Client: An aspartate on a helix of my target, an RNA-binding protein from Actinomycetes, sits against the CDR2 loop of my nanobody.

The target sequence is: MADPSAGPLDVPIRDTSIRLGQFLKLAGLIDSGADAKSVIADGLVTVNGEVEHRRGRQLHPADVVVLAGRAARVTLFGG

The starting nanobody is: DVQLVESGGGLVQPGGSLRLSCAASGFTLSDYAMSWFRQAPGKEREFIGAIGARRGTLYYAVSEKGRFTISRDNSKNTLYLQMNSLRPEDTAVYYCAAPGSTVSNSAADYYRYWGQGTLVTVSS

Structure prediction before any mutation:
Amino acid sequence: MADPSAGPLDVPIRDTSIRLGQFLKLAGLIDSGADAKSVIADGLVTVNGEVEHRRGRQLHPADVVVLAGRAARVTLFGG
Amino acid sequence: DVQLVESGGGLVQPGGSLRLSCAASGFTLSDYAMSWFRQAPGKEREFIGAIGARRGTLYYAVSEKGRFTISRDNSKNTLYLQMNSLRPEDTAVYYCAAPGSTVSNSAADYYRYWGQGTLVTVSS
């Protein structure tokens, strides 16, 4: 049987892009934007397999964000 | 060669404390985000928390409610997990993990290097 937790969690956005710090909160990976700055600066976050140190990194649909092994994918709202 | 070796597991009574160690070799531990996981019998591997590179930013799973503390000693290249107020449900094999140089889009492949684990049993 396929493992239901094997892939990233799809997280829809309404706009064409979202900043990384905002996305971490939207995806439920952090509780506040202040936490986003610290985890990003200290190398806990990757975007598409590369460590990202900028909280303001723009994300687009299909981008995958991983925080300490917890993955979320940016999707378009409505599909 | 990259290697992680956990130690410090054992039998402890409920309410007790235990400190686990993860000795790293083949790389400088503070250059990478490091994590602790556990796996109880019959359950999926569960994220406990992580410590960031360089500054040591801590990130914990919400479920731990502050009973576990991650730290490291860079002079010994060793990661620690301090566990307090232990309960029978904390019984599990505990693992430390490090990311690889090639990072996957899958959470399952994010941590390339794993120790063999150390067993913690909480029982009266």

How do they meet?

Consultant: Every structure and every effect of a mutation here is a computed prediction, with nothing measured. Numbering runs sequentially along each chain and follows no antibody scheme. Your aspartate, D42, hydrogen-bonds with the binder's backbone at A53, R55, G56 and T57. The binder's CDR3 lies over target strand residues T46, V64 and V66.

Client: What does G52E do in the binder's CDR2?

Consultant: G52 only grazes target D42 and L44. With glutamate, predicted binding is far weaker, and no reliable pose emerges. There is probably little room for a side chain, and this one also brings a negative charge toward D42. The starting design remains the parent, the best so far and the basis for the next variant.

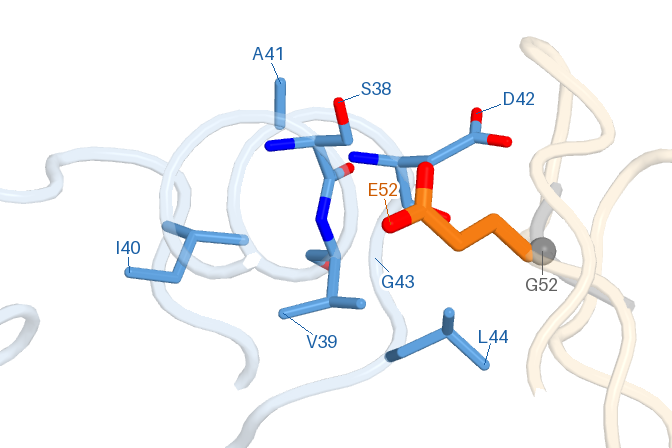
G52E laid onto the parent's pose near target D42 and L44, with the old residue gray, the new one orange and target residues blue. Each close-up shows one of several predicted models, with close polar atoms joined by dashes; the text follows the consensus of the predictions, so the two can differ.

Client: What about A53S, V103S and N105T together?

Consultant: A53 bonds backbone to backbone with target D42, while in CDR3, V103 rests on target T46 and G49, and N105 on target V64. Predicted binding is about the same. S53 adds a hydrogen bond to the D42 backbone, but S103 and T105 merely brush G49. The gain and losses may cancel, or each may matter little.

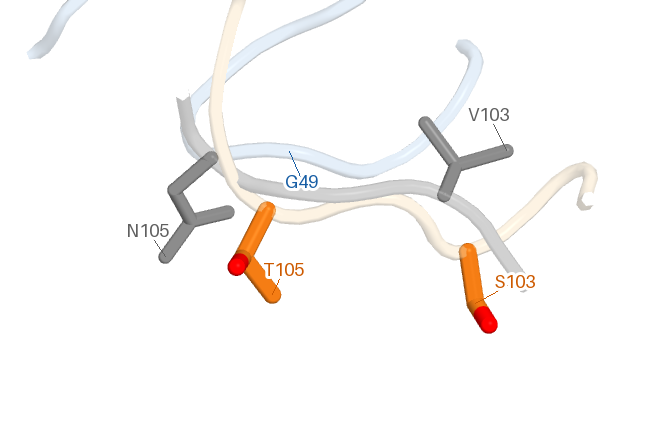
N105T and V103S near target G49, with the parent laid onto the variant's pose.

Client: And T57H?

Consultant: T57, in CDR2, nestles among target S38, V39, D42 and L44, bonding to D42 through both backbone and side chain. The variant is predicted to bind far worse and cannot be placed with confidence. An imidazole ring is probably too large for a niche that suits threonine's hydroxyl and methyl groups.

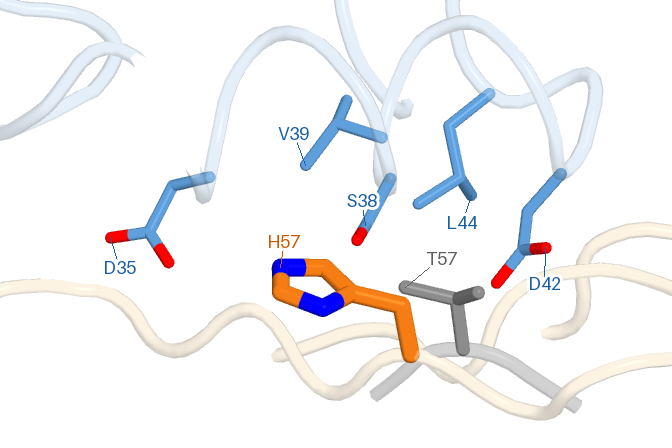
T57H beside target S38, V39, D42 and L44.

Client: How does A53G fare?

Consultant: It removes the methyl group from a residue whose backbone bonds to target D42. Predicted binding hardly changes. Glycine keeps that bond, which needs no side chain, though binder N105 loses its contact with target V64.

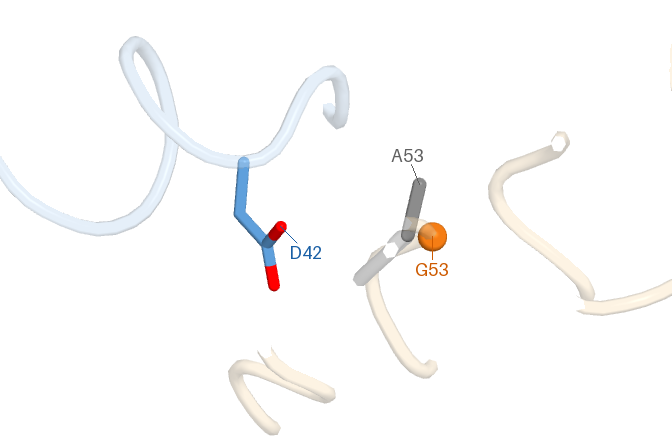
A53G beside target D42.

Client: What happens with Y110F in CDR3?

Consultant: Y110 lies against target T46, V66 and G69. This variant is predicted to bind about as well as the parent. F110 still covers T46 and V66, with small contact changes elsewhere, so the hydroxyl seems dispensable.

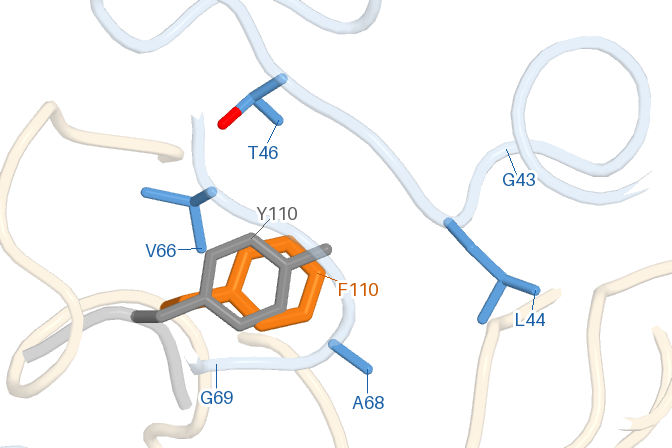
Y110F with target T46, V66 and G69.

Client: And P99L, in the same loop?

Consultant: P99 has no consistent contact with the target. Predicted binding is stronger with leucine, and this variant becomes the parent. L99 presses against target L44 and T46, and the pose shifts: binder Y110 gains target V64 and A71, while binder V103 and N105 let go of target G49 and V64. Leucine probably helps by covering nonpolar surface that proline leaves open, though a freer backbone may contribute.

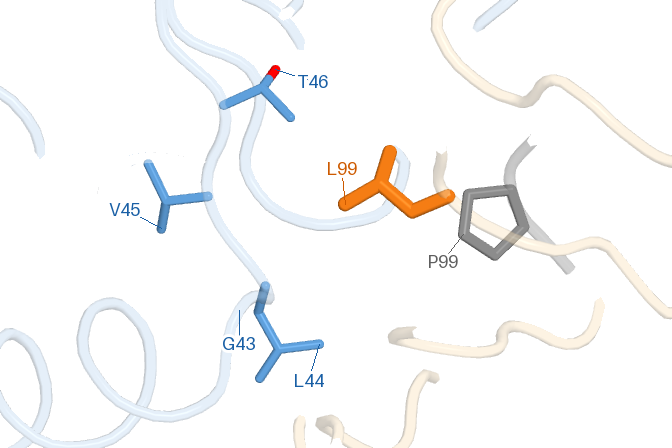
P99L with target L44 and T46.

Client: What do S101K, A108S and Y110L do to that parent?

Consultant: S101 skims target G49, E50 and V51, A108 has no regular partner, and Y110 sits on target V64, V66 and A71. Predicted binding stays level. K101 forms a salt bridge with E50, L110 contacts G49 and V66, and S108 remains free. The salt bridge may offset the loss of the ring, or simply be worth little near solvent.

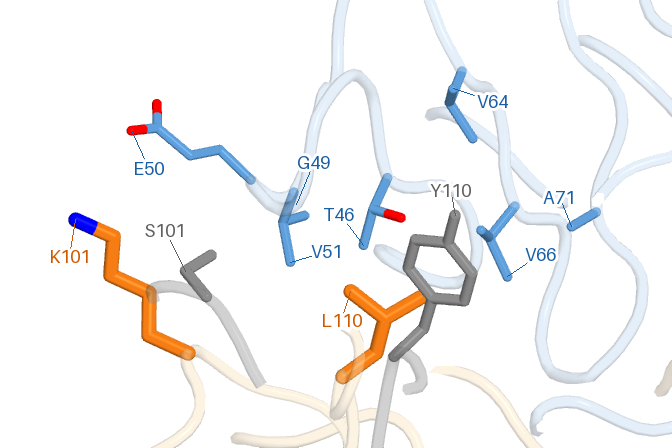
Y110L and S101K with target G49, E50, V64 and V66.

Client: How about S101N, A107P and A108D?

Consultant: S101 has those same light contacts, and neither alanine holds the target in this parent. The variant is predicted to bind better, so all three mutations carry forward. N101 only skims target G49 and E50, P107 and D108 make no lasting contact, and binder Y110 loses target V64. The contacts don't explain the gain. Proline might stiffen CDR3, but no single mutation can take the credit.

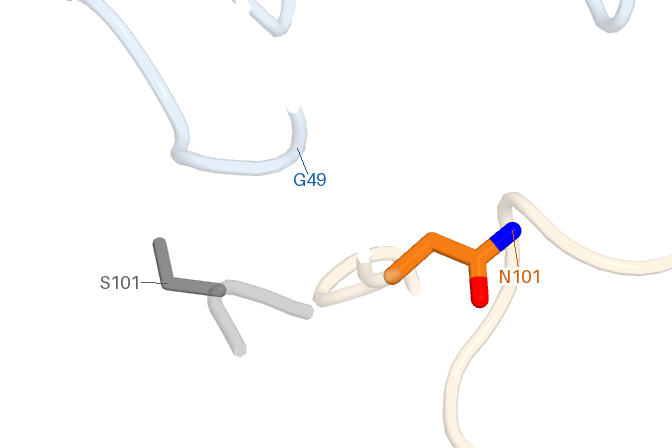
S101N near target G49, with the previous parent laid onto the variant's pose.

Client: Back in CDR2, what about A50M, G52I and T57N?

Consultant: Binder A50 and G52 both lightly touch target L44, G52 also brushes target D42, and T57 fits against the helix. Predicted binding is much weaker, with no trustworthy pose. Three larger side chains probably crowd a close approach, though their effects cannot be separated.

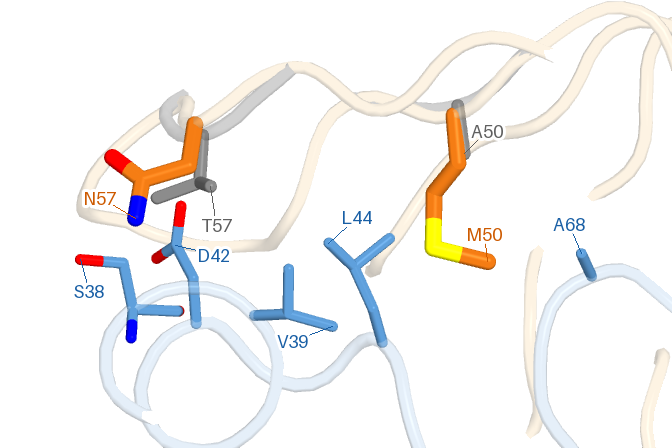
T57N and A50M laid onto the parent's pose near target V39, D42 and L44.

Client: And G52N, G56K and V103Q?

Consultant: G52 lies just beside target D42 and L44, G56 bonds to D42 through its backbone, and V103 no longer has a steady partner. The combination is predicted to bind far worse, and its placement is uncertain. Losing G52 could be enough, judging by G52E, but lysine might also distort the loop at position 56.

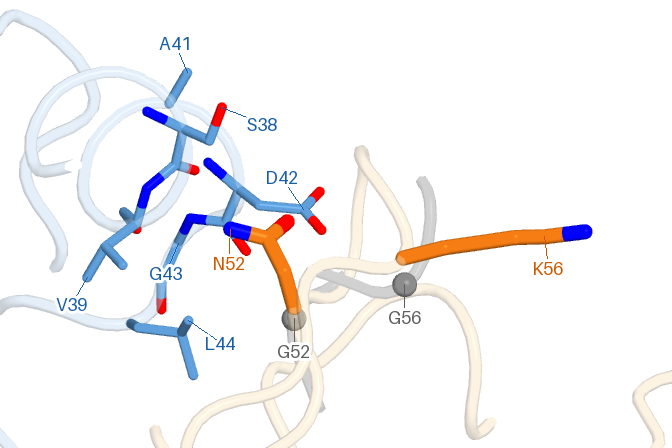
G52N and G56K laid onto the parent's pose near target D42 and L44.

Client: What does S35N do in CDR1?

Consultant: S35 makes no sustained target contact. With asparagine, predicted binding is stronger, and the mutation joins the parent. N35 just reaches target A68 and G69. Binder F37 gains target A68, binder Y59 gains target I30, and binder L99 gains target V45. In exchange, Y59 releases target L29 and A68, and binder T57 releases target L44. The benefit may come from this resettling more than from asparagine's own light touch.

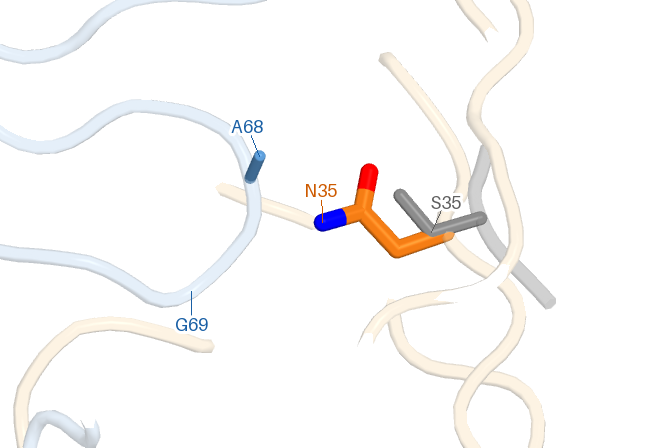
S35N with target A68 and G69.

Client: And Y111F?

Consultant: Y111, in CDR3, rests on target G69 and hydrogen-bonds to its backbone. Predicted binding is essentially unchanged. F111 loses the bond but stays against G69, suggesting that the ring is enough.

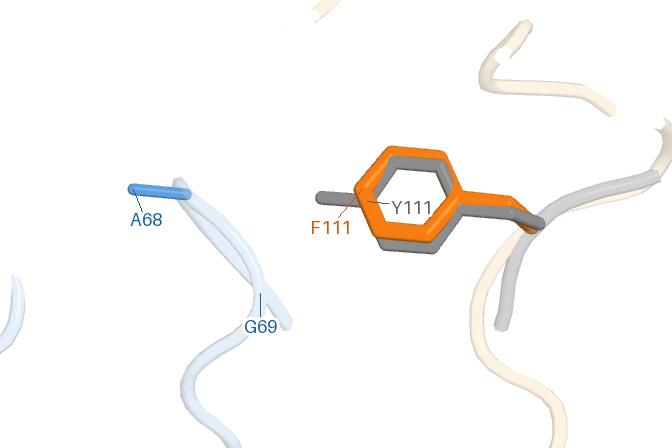
Y111F with target A68 and G69.

Client: What comes of A53Y, R54K and N101H?

Consultant: A53 has its backbone bond to target D42, R54 grazes that aspartate, and N101 grazes target G49 and E50. The variant is predicted to bind much like the parent. Y53 keeps the bond, leans on target D42, G43 and H53, and hydrogen-bonds to that histidine. The K54 backbone bonds to D42, and H101 bonds to E50. These extra polar contacts may only replace ones with water.

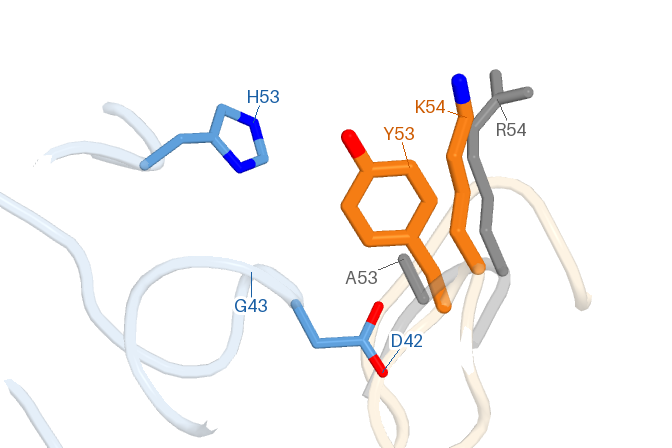
A53Y and R54K with target D42, G43 and H53.

Client: How does L99W compare?

Consultant: L99 covers target L44, V45 and T46. Tryptophan makes predicted binding far weaker. W99 contacts target T46, V66 and G69 instead, binder F37 loses target A68, and binder Y59 trades target I30 and D31 for L29, A68 and R70. The indole is probably too bulky for leucine's place and pushes the interface into a poorer arrangement.

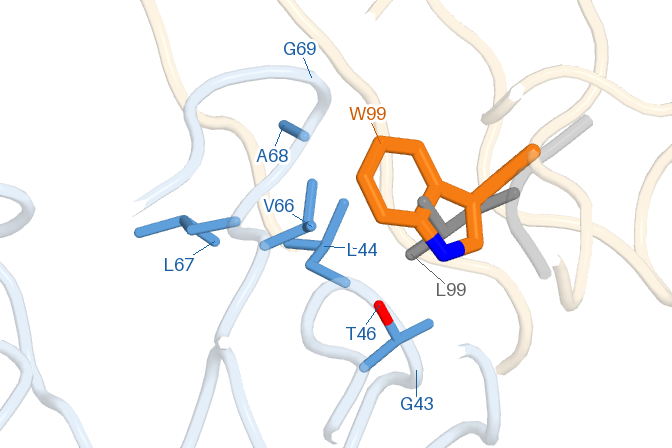
L99W with target L44, T46, V66 and G69.

Client: What about N101T?

Consultant: N101 sits at the fringe of target G49 and E50. There is no real change in predicted binding. Threonine touches the same pair just as lightly, which suggests that this position asks little of its side chain.

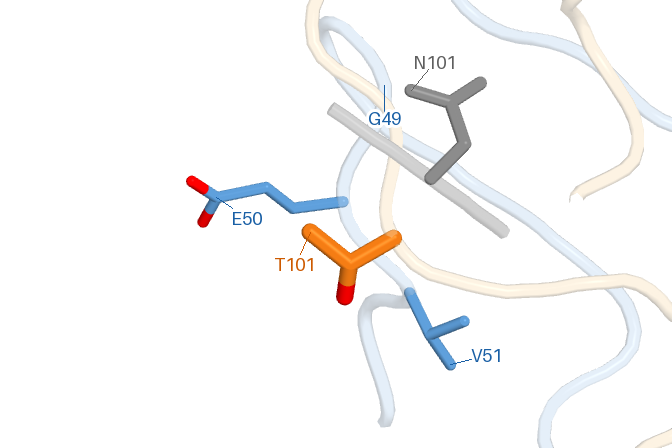
N101T near target G49, E50 and V51.

Client: And G52R?

Consultant: G52 still makes only glancing contact with target D42 and L44. The arginine variant is predicted to bind far worse, without a dependable pose. Its charge could complement D42, yet it fares like glutamate and like the combinations containing isoleucine or asparagine here. Lack of space, or a backbone shape that needs glycine, would fit all four.

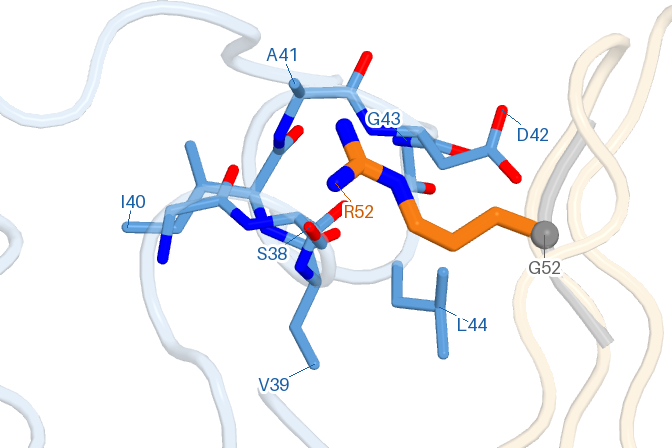
G52R laid onto the parent's pose near target D42, G43 and L44.

Client: What does A53G do in the current parent?

Consultant: A53 still pairs its backbone with that of target D42. Predicted binding again holds steady. G53 preserves the bond, so the methyl group appears unnecessary here too.

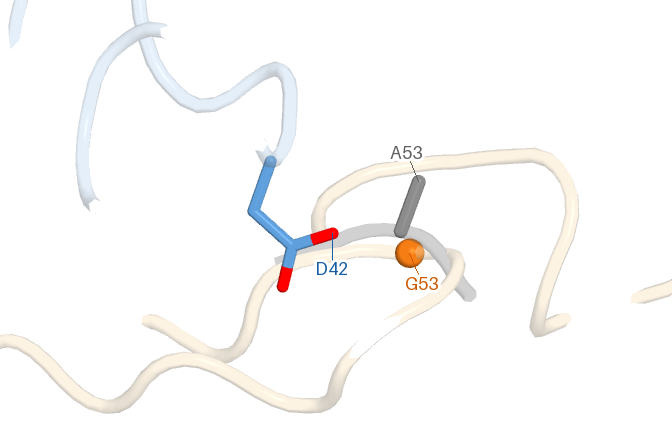
A53G with target D42.

Client: And A53P?

Consultant: It replaces that same alanine, with its backbone bond to target D42. Predicted binding is weaker. P53 rests against target D42 and G43, but the bond is gone, as are the backbone bonds from binder R55, G56 and T57 to D42. Unlike alanine, glycine, serine and tyrosine, proline lacks an amide hydrogen and locks its backbone in a ring, which probably disrupts the loop's grip.

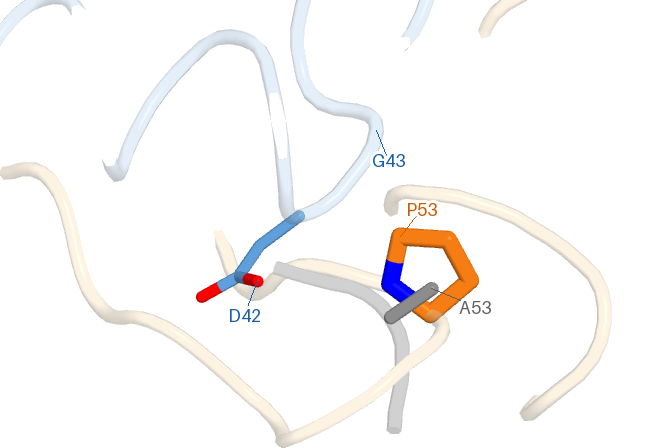
A53P with target D42 and G43.

Client: What about D108E in CDR3?

Consultant: D108 makes faint contact with target D3 and P4. The variant is predicted to bind about equally well. E108 has no persistent contact, so this position probably contributes little directly.

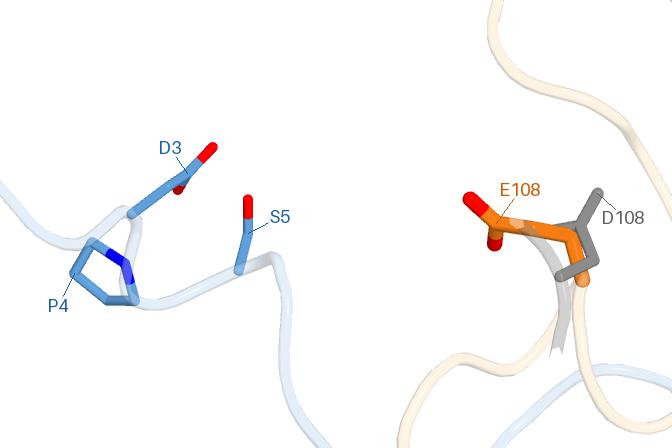
D108E near target D3, P4 and S5.

Client: Which design comes out best overall?

Consultant: The parent carrying S35N, P99L, S101N, A107P and A108D. It is predicted to bind far better than the start, with moderate confidence in the modelled interface.

Its sequence is: DVQLVESGGGLVQPGGSLRLSCAASGFTLSDYAMNWFRQAPGKEREFIGAIGARRGTLYYAVSEKGRFTISRDNSKNTLYLQMNSLRPEDTAVYYCAALGNTVSNSPDDYYRYWGQGTLVTVSS

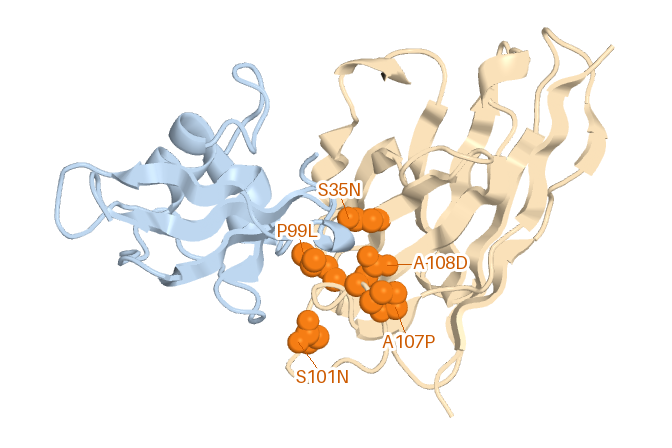
The whole final complex, with the target pale blue, the binder pale orange and side chains that differ from the start as orange spheres.

Client: So what does this target want from a binder?

Consultant: The predictions favor a CDR2 whose backbone wraps target D42 through positions 53, 55, 56 and 57, with glycine at 52 and threonine at 57. Position 53 accepts small or large residues that keep its backbone bond.

They also favor a medium-sized aliphatic side chain, leucine, at binder 99 over target L44, V45 and T46, and asparagine at binder 35 near target A68 and G69. Binder F37 and F47 meet that same loop, and binder Y59 lies on target I30, A34 and L67, though none of the three is varied. Binder 110 and 111 appear to want nonpolar contact with target V66 and G69 respectively, without needing their hydroxyls. Binder N101, P107 and D108 are favored only as a group.

The predictions argue against a side chain at binder 52, proline at 53, histidine at 57 and tryptophan at 99, and variants with extra polar contacts to target E50 show no net gain.